# Designing an antibody Fv against a Bradyrhizobium DUF6894 protein

The binder covers a mixed surface on the DUF6894 domain-containing protein from Bradyrhizobium: one face of a helix, strands rich in nonpolar side chains, and largely polar loops.

Target sequence: MPRYHFKLVDSRRVSDYGLHELIDDTIAQIEAIKLARSLRAERPELSGQNYSISVTTEDGIGICVIPLDDI

Starting Fv: VH: QVQLVQSGAEVKKPGASVKVSCKASGYTFTNFFMHWVRQAPGQGLEWMGYIYSFEDKTKYNEKFKGKATMTSDTSASTAYMELSSLRSDDTAVYYCARTSANSLILEYWGQGTTVTVSS VL: DIVMTQSPSTLSASVGDRVTITCKASQSVSYSLAWYQQKPGKAPKLLISDADNLESGVPSRFSGSGSGTEFTLTISSLQPDDFATYFCQQYSRRPYTFGQGTKLEIK

Co-folded model of the target and the binder:
Amino acid sequence: MPRYHFKLVDSRRVSDYGLHELIDDTIAQIEAIKLARSLRAERPELSGQNYSISVTTEDGIGICVIPLDDI
Amino acid sequence: QVQLVQSGAEVKKPGASVKVSCKASGYTFTNFFMHWVRQAPGQGLEWMGYIYSFEDKTKYNEKFKGKATMTSDTSASTAYMELSSLRSDDTAVYYCARTSANSLILEYWGQGTTVTVSS
Amino acid sequence: DIVMTQSPSTLSASVGDRVTITCKASQSVSYSLAWYQQKPGKAPKLLISDADNLESGVPSRFSGSGSGTEFTLTISSLQPDDFATYFCQQYSRRPYTFGQGTKLEIK
């Protein structure tokens, strides 16, 4: 299965959420949305600070960017 | 290569409506937010809102709620913006724009669609 | 809404000059600030993201700086191709507002 790199990013900071083996890009996008919503619920201090979940392939190809404040 | 190709110029009378299209290619349409930006003649740029077709979500600048309706056709990789009850101050160039792969900046822009509202 | 105010509104300069355009936000936008160039009849072109990140393919004479509420775009040696209008945009909070623009005239 393809591997996807999940990161929590803003304009200056990157928090690494690791590599995940997922079936395809669609599932990776679903998991990114779930993570974004989970972070909004569990870490309200991230709201309003322009954070996003960035998903790339293992080789660094961009898949999606999910803004926490817009999900 | 990412490309956004918009529909052609429109001339409308007050009270009419217009639907502008933005056909995307070179990427997976549902993976990115599509934004709309307007520019009145000789004026600056105004952010109108976005559509995220993966979840059929839209967000509008409050100024354009009730004026603009953003939709998409995922099978055609096309975003739409409809403007209703046109007035002369709706005369502008309307752009679609896609975010970058790494942030919320507007990296790819359509060529713009001129909408002219005159009696 | 966060108001973005650019200065000057119009700037006349000669080829080879160093020019600076400023952008002031009505409240902090941290580093979430972009600069765009727009030539007549064309769509805006992204130059700078995240206040100071030069986008790929943009000439190195362009640079950005600032954070919070005050930002600058600098062109170190103005070229004829740089005649355009420049806009800043904040993307910290919706609505993602633009500055009113700075028209750069080359003389």
């Amino acid at each position: 299965m393809p591997r996807y790199h999940f990161k929590l990013v803003d304009s200056r900071r990157v928090s690494d959420y690791g590599l995940h083996e997922l079936i395809d890009d669609t599932i990776a996008q679903i998991e990114a949305i779930k993570l974004a919503r989970s972070l909004r619920a569990e870490r309200p201090e991230l709201s309003g600070q322009n954070y996003s979940i960035s998903v790339t392939t293992e080789d660094g190809i961009g898949i999606c960017v999910i803004p926490l404040d817009d999900i | 290569q990412v490309q956004l190709v918009q529909s052609g110029a429109e001339v409308k009378k007050p009270g009419a409506s217009v639907k502008v299209s933005c056909k995307a290619s070179g990427y997976t349409f549902t993976n990115f937010f599509m934004h709309w930006v307007r520019q009145a003649p000789g004026q600056g740029l105004e952010w109108m809102g976005y559509i995220y077709s993966f979840e059929d979500k839209t967000k509008y600048n409050e100024k354009f709620k009730g004026k603009a309706t953003m939709t998409s056709d995922t099978s055609a990789s096309t975003a739409y913006m409809e403007l209703s009850s046109l007035r002369s101050d709706d005369t502008a160039v309307y752009y679609c724009a896609r975010t970058s792969a790494n942030s919320l900046i507007l990296e790819y822009w359509g060529q713009g669609t001129t909408v002219t509202v005159s009696s | 809404d966060i108001v973005m105010t650019q200065s000057p509104s119009t700037l006349s300069a000669s080829v080879g000059d160093r020019v600076t355009i400023t952008c002031k936000a009505s409240q902090s936008v941290s580093y979430s600030l972009a600069w765009y160039q727009q030539k007549p009849g064309k769509a805006p072109k992204l130059l700078i993201s995240d206040a100071d990140n030069l986008e790929s393919g943009v000439p190195s004479r362009f640079s950005g700086s600032g954070s919070g509420t005050e930002f600058t775009l600098t062109i170190s040696s103005l070229q004829p191709d740089d005649f355009a209008t420049y806009f800043c945009q904040q993307y910290s909070r919706r609505p993602y507002t633009f500055g009113q623009g700075t028209k750069l005239e080359i003389k």

HC and LC mark the binder's heavy and light chains, each numbered sequentially. Every structure here is computed, and every binding outcome is a prediction from a modeled interface, not a measurement. Each trial alters the parent sequence, meaning the best design so far.

## Trial 1

Claim: HC Phe54His binds better than the parent sequence. Agree or disagree?

Prediction: Disagree; it is expected to bind worse. This CDR-H2 ring becomes smaller and more polar. Neither design can be placed reliably on the target, so contacts cannot explain the result.

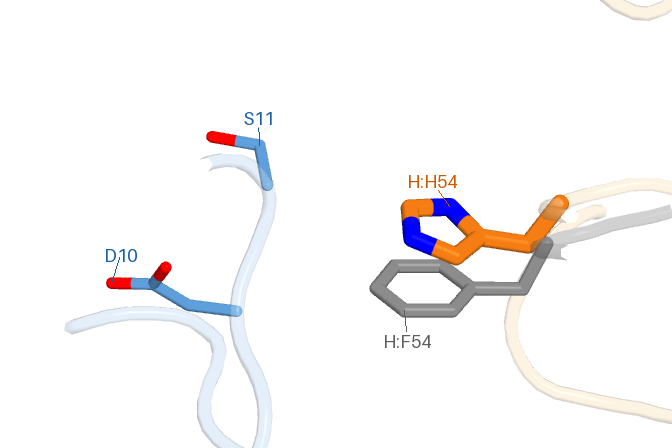
HC Phe54His with target Asp10 and Ser11, the old binder overlaid on the new pose (old side chain gray, new orange, target residues blue). Here and below, any dashes link polar atoms that lie close in one sampled model; only those that persist from model to model count as bonds in the text.

## Trial 2

Does HC Phe54Gln make the binder less effective?

Prediction: Yes, modeled binding is weaker. A flexible amide replaces the aromatic ring. Lost hydrophobic surface may matter, though the pose is uncertain.

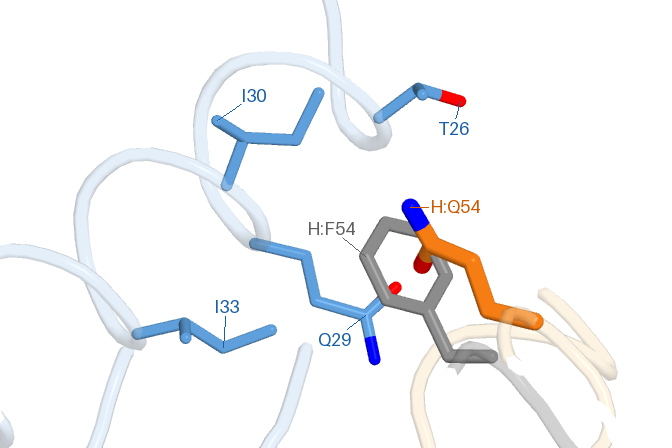
HC Phe54Gln with target Thr26, Gln29, Ile30 and Ile33.

## Trial 3

Is LC Asp52Tyr a help, a hindrance, or neither?

Prediction: A hindrance to computed binding. CDR-L2 trades a small acid for a bulky, neutral ring, with no dependable pose to show whether charge or size matters.

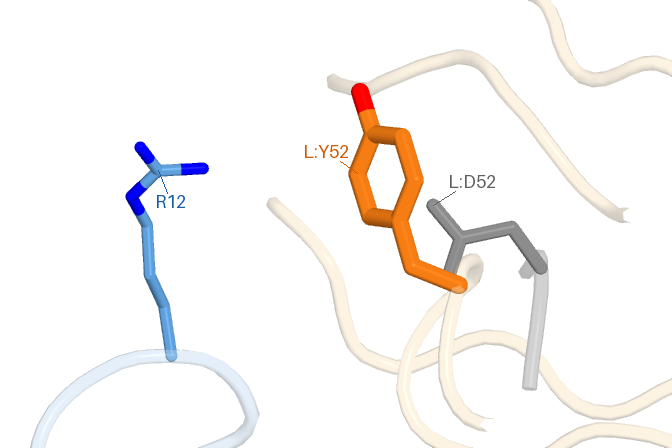
LC Asp52Tyr with target Arg12.

## Trial 4

Claim: HC Phe33Ile improves on the parent sequence. Agree or disagree?

Prediction: Disagree; predicted binding falls. This CDR-H1 side chain stays hydrophobic but goes from flat to branched. Shape or reach may count, though its contacts are unresolved.

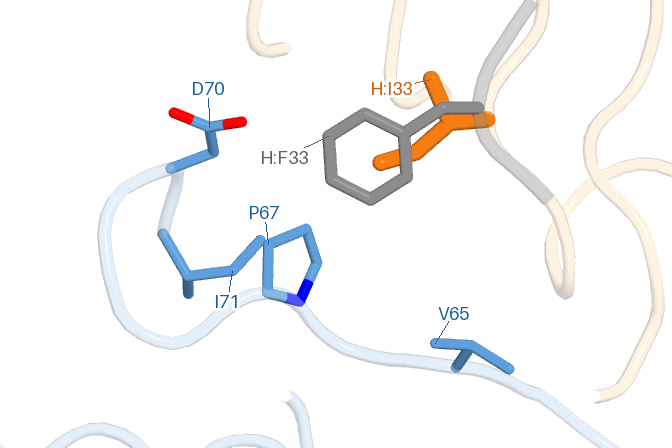
HC Phe33Ile with target Val65, Pro67, Asp70 and Ile71.

## Trial 5

Does HC Phe54Tyr weaken binding?

Prediction: Yes, in the model. The ring remains and gains a hydroxyl. Histidine, glutamine and tyrosine all add polarity and all lose, suggesting a nonpolar preference even without a trustworthy pose.

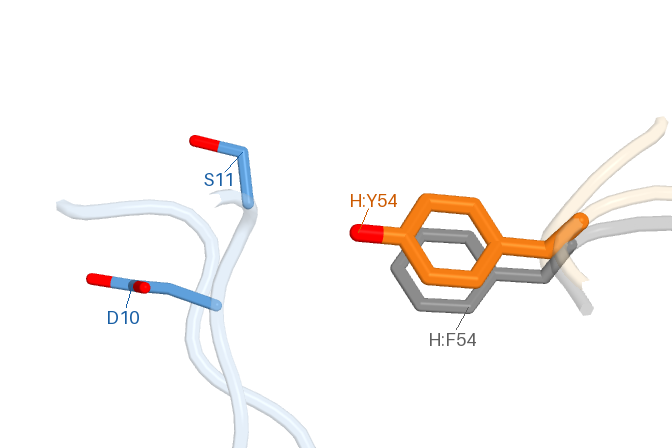
HC Phe54Tyr with target Asp10 and Ser11, the old binder overlaid on the new pose.

## Trial 6

What is your verdict on HC Tyr52Gln/LC Asp52Asn: help, hindrance, or neither?

Prediction: A hindrance to modeled binding. CDR-H2 loses a ring and CDR-L2 a negative charge. The placement is unsettled, and neither change can be blamed alone.

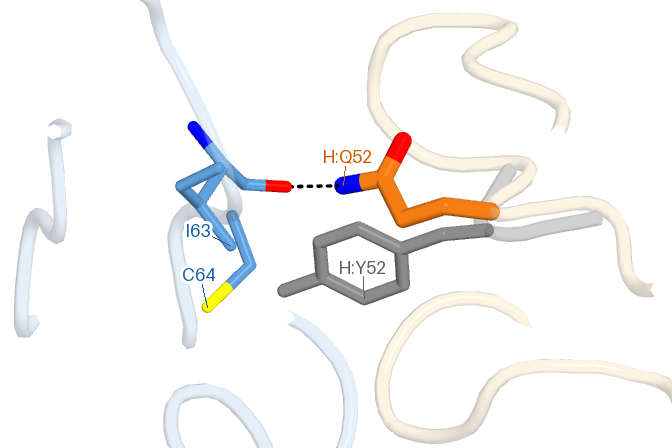
HC Tyr52Gln with target Ile63 and Cys64.

## Trial 7

Claim: HC Ser100Thr/LC Tyr31Phe makes a better binder. Agree or disagree?

Prediction: Disagree; weaker binding is expected. CDR-H3 gains a methyl group while CDR-L1 loses a hydroxyl. No reliable contacts account for the drop.

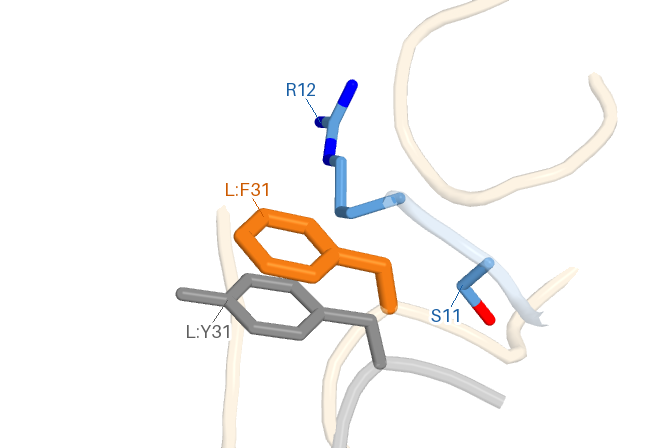
LC Tyr31Phe with target Ser11 and Arg12.

## Trial 8

Does HC Phe32Trp/Lys57Asp render the binder less effective?

Prediction: Yes, computed binding declines. A CDR-H1 ring grows and a CDR-H2 charge reverses. With the geometry in doubt, the cause stays open.

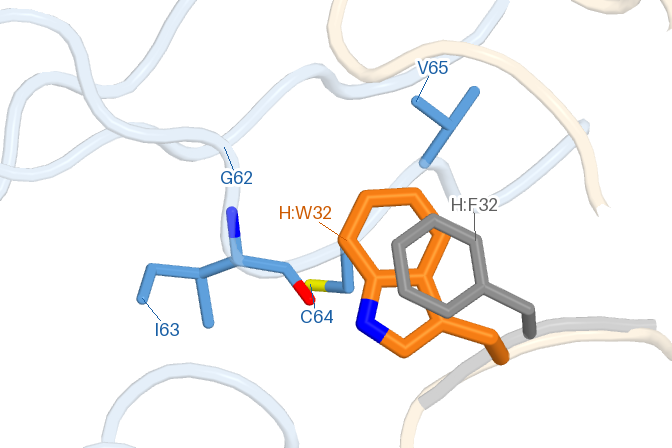
HC Phe32Trp with target Gly62, Ile63, Cys64 and Val65.

## Trial 9

Does LC Ser32Thr help, hinder, or do neither?

Prediction: It hinders predicted binding. Threonine keeps this CDR-L1 hydroxyl but adds a branch. Crowding is conceivable, but the pose is too uncertain to tell.

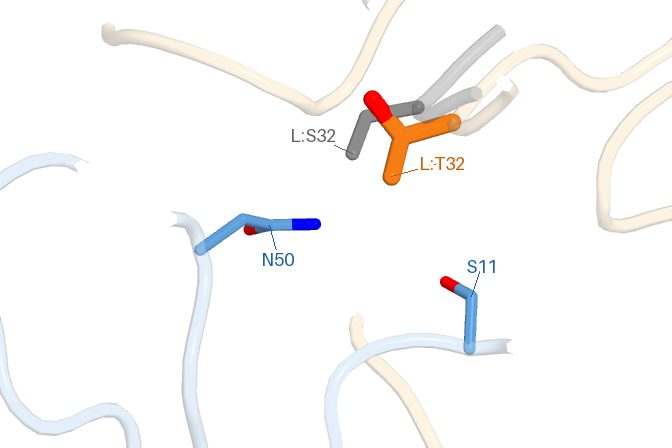
LC Ser32Thr with target Ser11 and Asn50.

## Trial 10

Claim: HC Asn31Tyr/LC Asp52Tyr outperforms the parent sequence. Agree or disagree?

Prediction: Disagree; it is modeled to bind worse. Large rings replace small polar groups in CDR-H1 and CDR-L2, without a credible pose. The LC change already loses alone, so the HC change's effect is unknown.

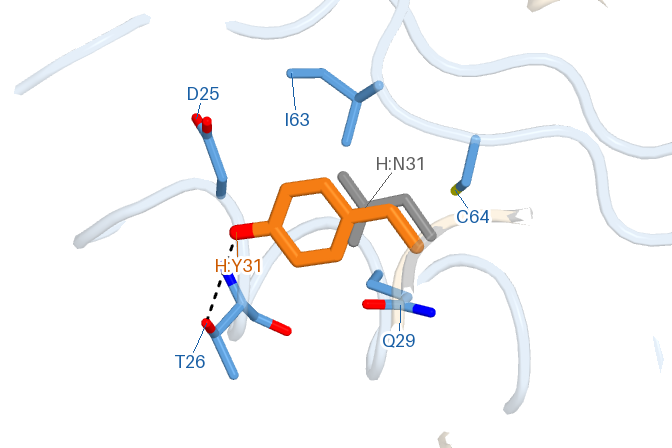
HC Asn31Tyr with target Asp25, Thr26, Gln29, Ile63 and Cys64.

## Trial 11

Does HC Ala101Asp/Ser103Pro impair binding?

Prediction: Yes, it is expected to. Aspartate adds charge to CDR-H3 and proline restricts its backbone. Either might disturb the loop, but no firm contacts show this.

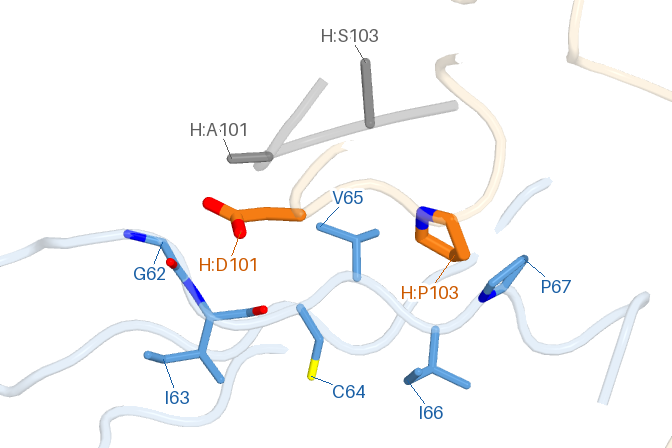
HC Ala101Asp/Ser103Pro with target residues Gly62 through Pro67.

## Trial 12

Is HC Glu55Asp a help, a hindrance, or neither?

Prediction: A hindrance to computed binding. This CDR-H2 acid shortens by one carbon, and the uncertain placement offers no explanation. The starting Fv remains the parent sequence.

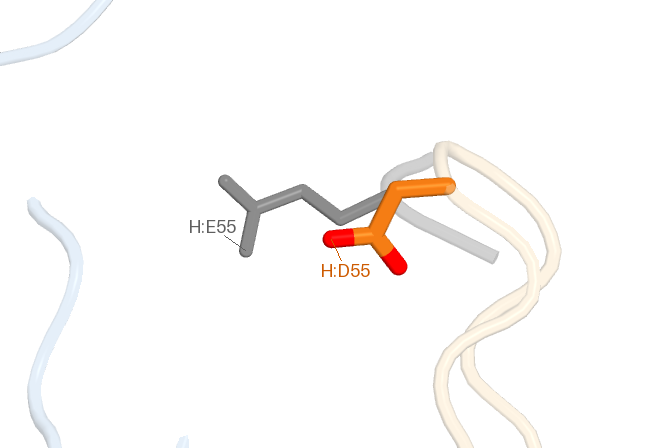
HC Glu55Asp, the old binder overlaid on the new pose, with no target residue near enough to draw.

## Trial 13

Claim: HC Leu104Gln/LC Ser92Phe binds better than the parent sequence. Agree or disagree?

Prediction: Agree; it is predicted to bind far better. Where the parent sequence has no reliable placement, this variant has identifiable contacts. LC Phe92, in CDR-L3, rests against target loop residues Gln49 and Asn50, while HC Gln104, in CDR-H3, just brushes target Val65 and Pro67.

The ring plausibly supplies packing surface that serine lacks, and glutamine may suit the polar surroundings better than leucine. Neither change is tested alone, so the gain belongs to the pair. Both carry forward.

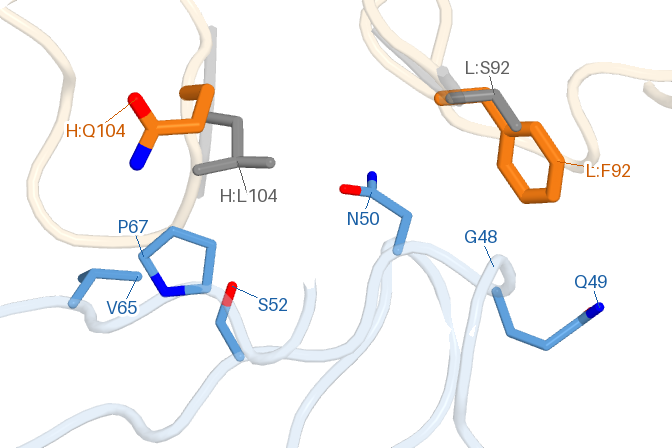
HC Leu104Gln/LC Ser92Phe with target Gly48, Gln49, Asn50, Ser52, Val65 and Pro67.

## Trial 14

Does HC Glu55Leu make the binder less effective?

Prediction: No, modeled binding improves. In CDR-H2, glutamate lies against Ile33 of the target helix and forms a salt bridge with target Arg37. Leucine gives up that bridge, keeps Ile33 and reaches target Ile71, which HC Tyr52 now also contacts.

Covering these isoleucines may be worth more than the charge pair, since a carboxylate must shed water to sit against a nonpolar patch. Aspartate, which loses in trial 12, retains that charge. Leucine joins the parent sequence.

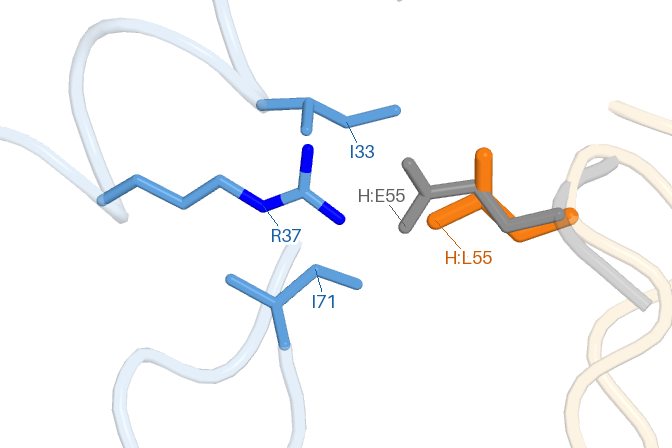
HC Glu55Leu with target Ile33, Arg37 and Ile71.

## Trial 15

What is your verdict on HC Thr99Leu: help, hindrance, or neither?

Prediction: A help to computed binding. Threonine in CDR-H3 only grazes Val65 on a target strand, whereas the longer, nonpolar leucine settles against it.

Elsewhere, HC Asn31 gains a hydrogen bond to target Gln29, HC Phe32 meets target Cys64, and HC Phe33 meets target Asp70. Backbone hydrogen bonds from HC Thr30 to target Gln29 and from HC Ala101 to target Ser54 disappear, as does HC Tyr52's contact with target Ile71. Closer strand packing probably helps outweigh these losses. The change is kept.

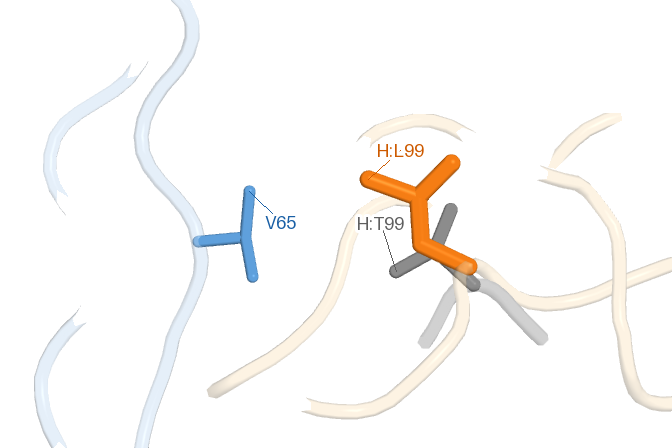
HC Thr99Leu with target Val65.

## Trial 16

Claim: LC Tyr31Phe improves on the parent sequence. Agree or disagree?

Prediction: Disagree; expected binding is about equal. Either CDR-L1 ring lies against target Arg12, so the hydroxyl seems dispensable. This casts suspicion on HC Ser100Thr in trial 7, although the parent sequence there differs. Tyrosine stays.

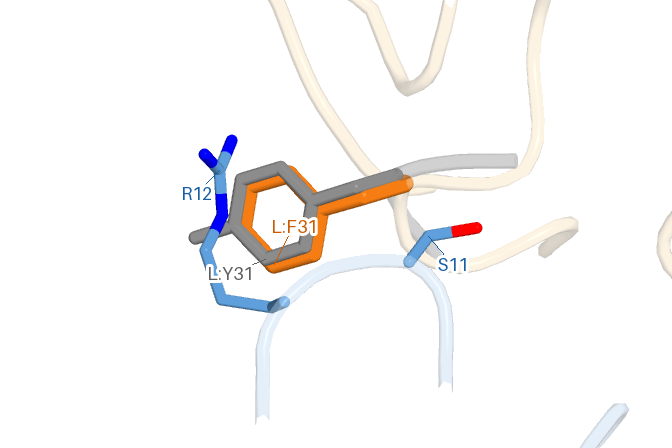
LC Tyr31Phe with target Ser11 and Arg12.

## Trial 17

Does HC Phe54Gly/Lys57Phe weaken binding?

Prediction: Yes, modeled binding is far worse. HC Phe54 covers Thr26, Gln29, Ile30 and Ile33 on the target helix, while glycine scarcely reaches Gln29. Also in CDR-H2, HC Lys57 rests against target Asp70, which the uncharged phenylalanine only skims.

HC Asn31 swaps its hydrogen bond to target Gln29 for packing, HC Thr30 regains its backbone bond to that residue, and HC Tyr52 meets target Ile66. Uncovering the helix is a likely cost, consistent with the other losses at HC position 54, but the two changes cannot be separated. Neither is kept.

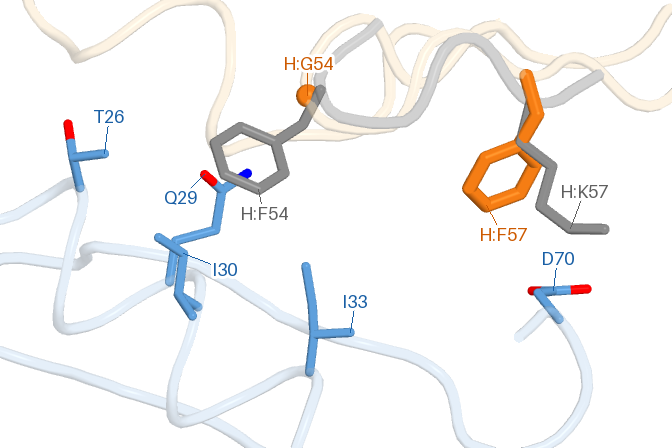
HC Phe54Gly/Lys57Phe with target Thr26, Gln29, Ile30, Ile33 and Asp70.

## What this target wants from a binder

The best design carries HC Glu55Leu/Thr99Leu/Leu104Gln and LC Ser92Phe, and is predicted to bind far better than the starting Fv, with a confidently modeled interface.

Final Fv: VH: QVQLVQSGAEVKKPGASVKVSCKASGYTFTNFFMHWVRQAPGQGLEWMGYIYSFLDKTKYNEKFKGKATMTSDTSASTAYMELSSLRSDDTAVYYCARLSANSQILEYWGQGTTVTVSS VL: DIVMTQSPSTLSASVGDRVTITCKASQSVSYSLAWYQQKPGKAPKLLISDADNLESGVPSRFSGSGSGTEFTLTISSLQPDDFATYFCQQYFRRPYTFGQGTKLEIK

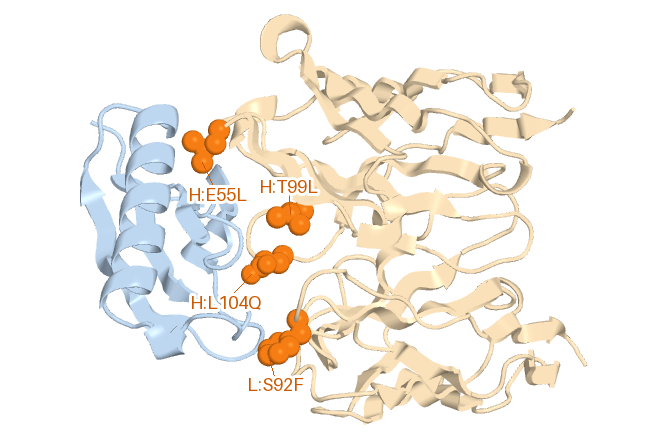
The final complex, with the target pale blue, the binder pale orange and side chains that differ from the start as orange spheres.

The predictions favor nonpolar cover for the target's helix and strands: HC Phe54 and Leu55 around Ile33, HC Leu99 on Val65, HC Phe32 on Ile63 and Cys64, and HC Phe33 on Pro67.

Around target Asn50, they favor the aromatic LC Phe92 paired with the amide of HC Gln104. In the final model, that glutamine hydrogen-bonds to target Asn50 and to the backbone of Asn50 and Tyr51. Other loops also find polar partners. LC Ser32, Asp50 and Tyr91 hydrogen-bond to target Ser11, while salt bridges join LC Asp52 to target Arg12 and LC Arg94 to target Asp70. At LC position 31, either tyrosine or phenylalanine serves.

The predictions disfavor an acid at HC position 55 and the short threonine at HC position 99. With less structural support, they also discourage a more polar residue at HC position 54, isoleucine at HC position 33, threonine at LC position 32 and tyrosine in place of LC Asp52.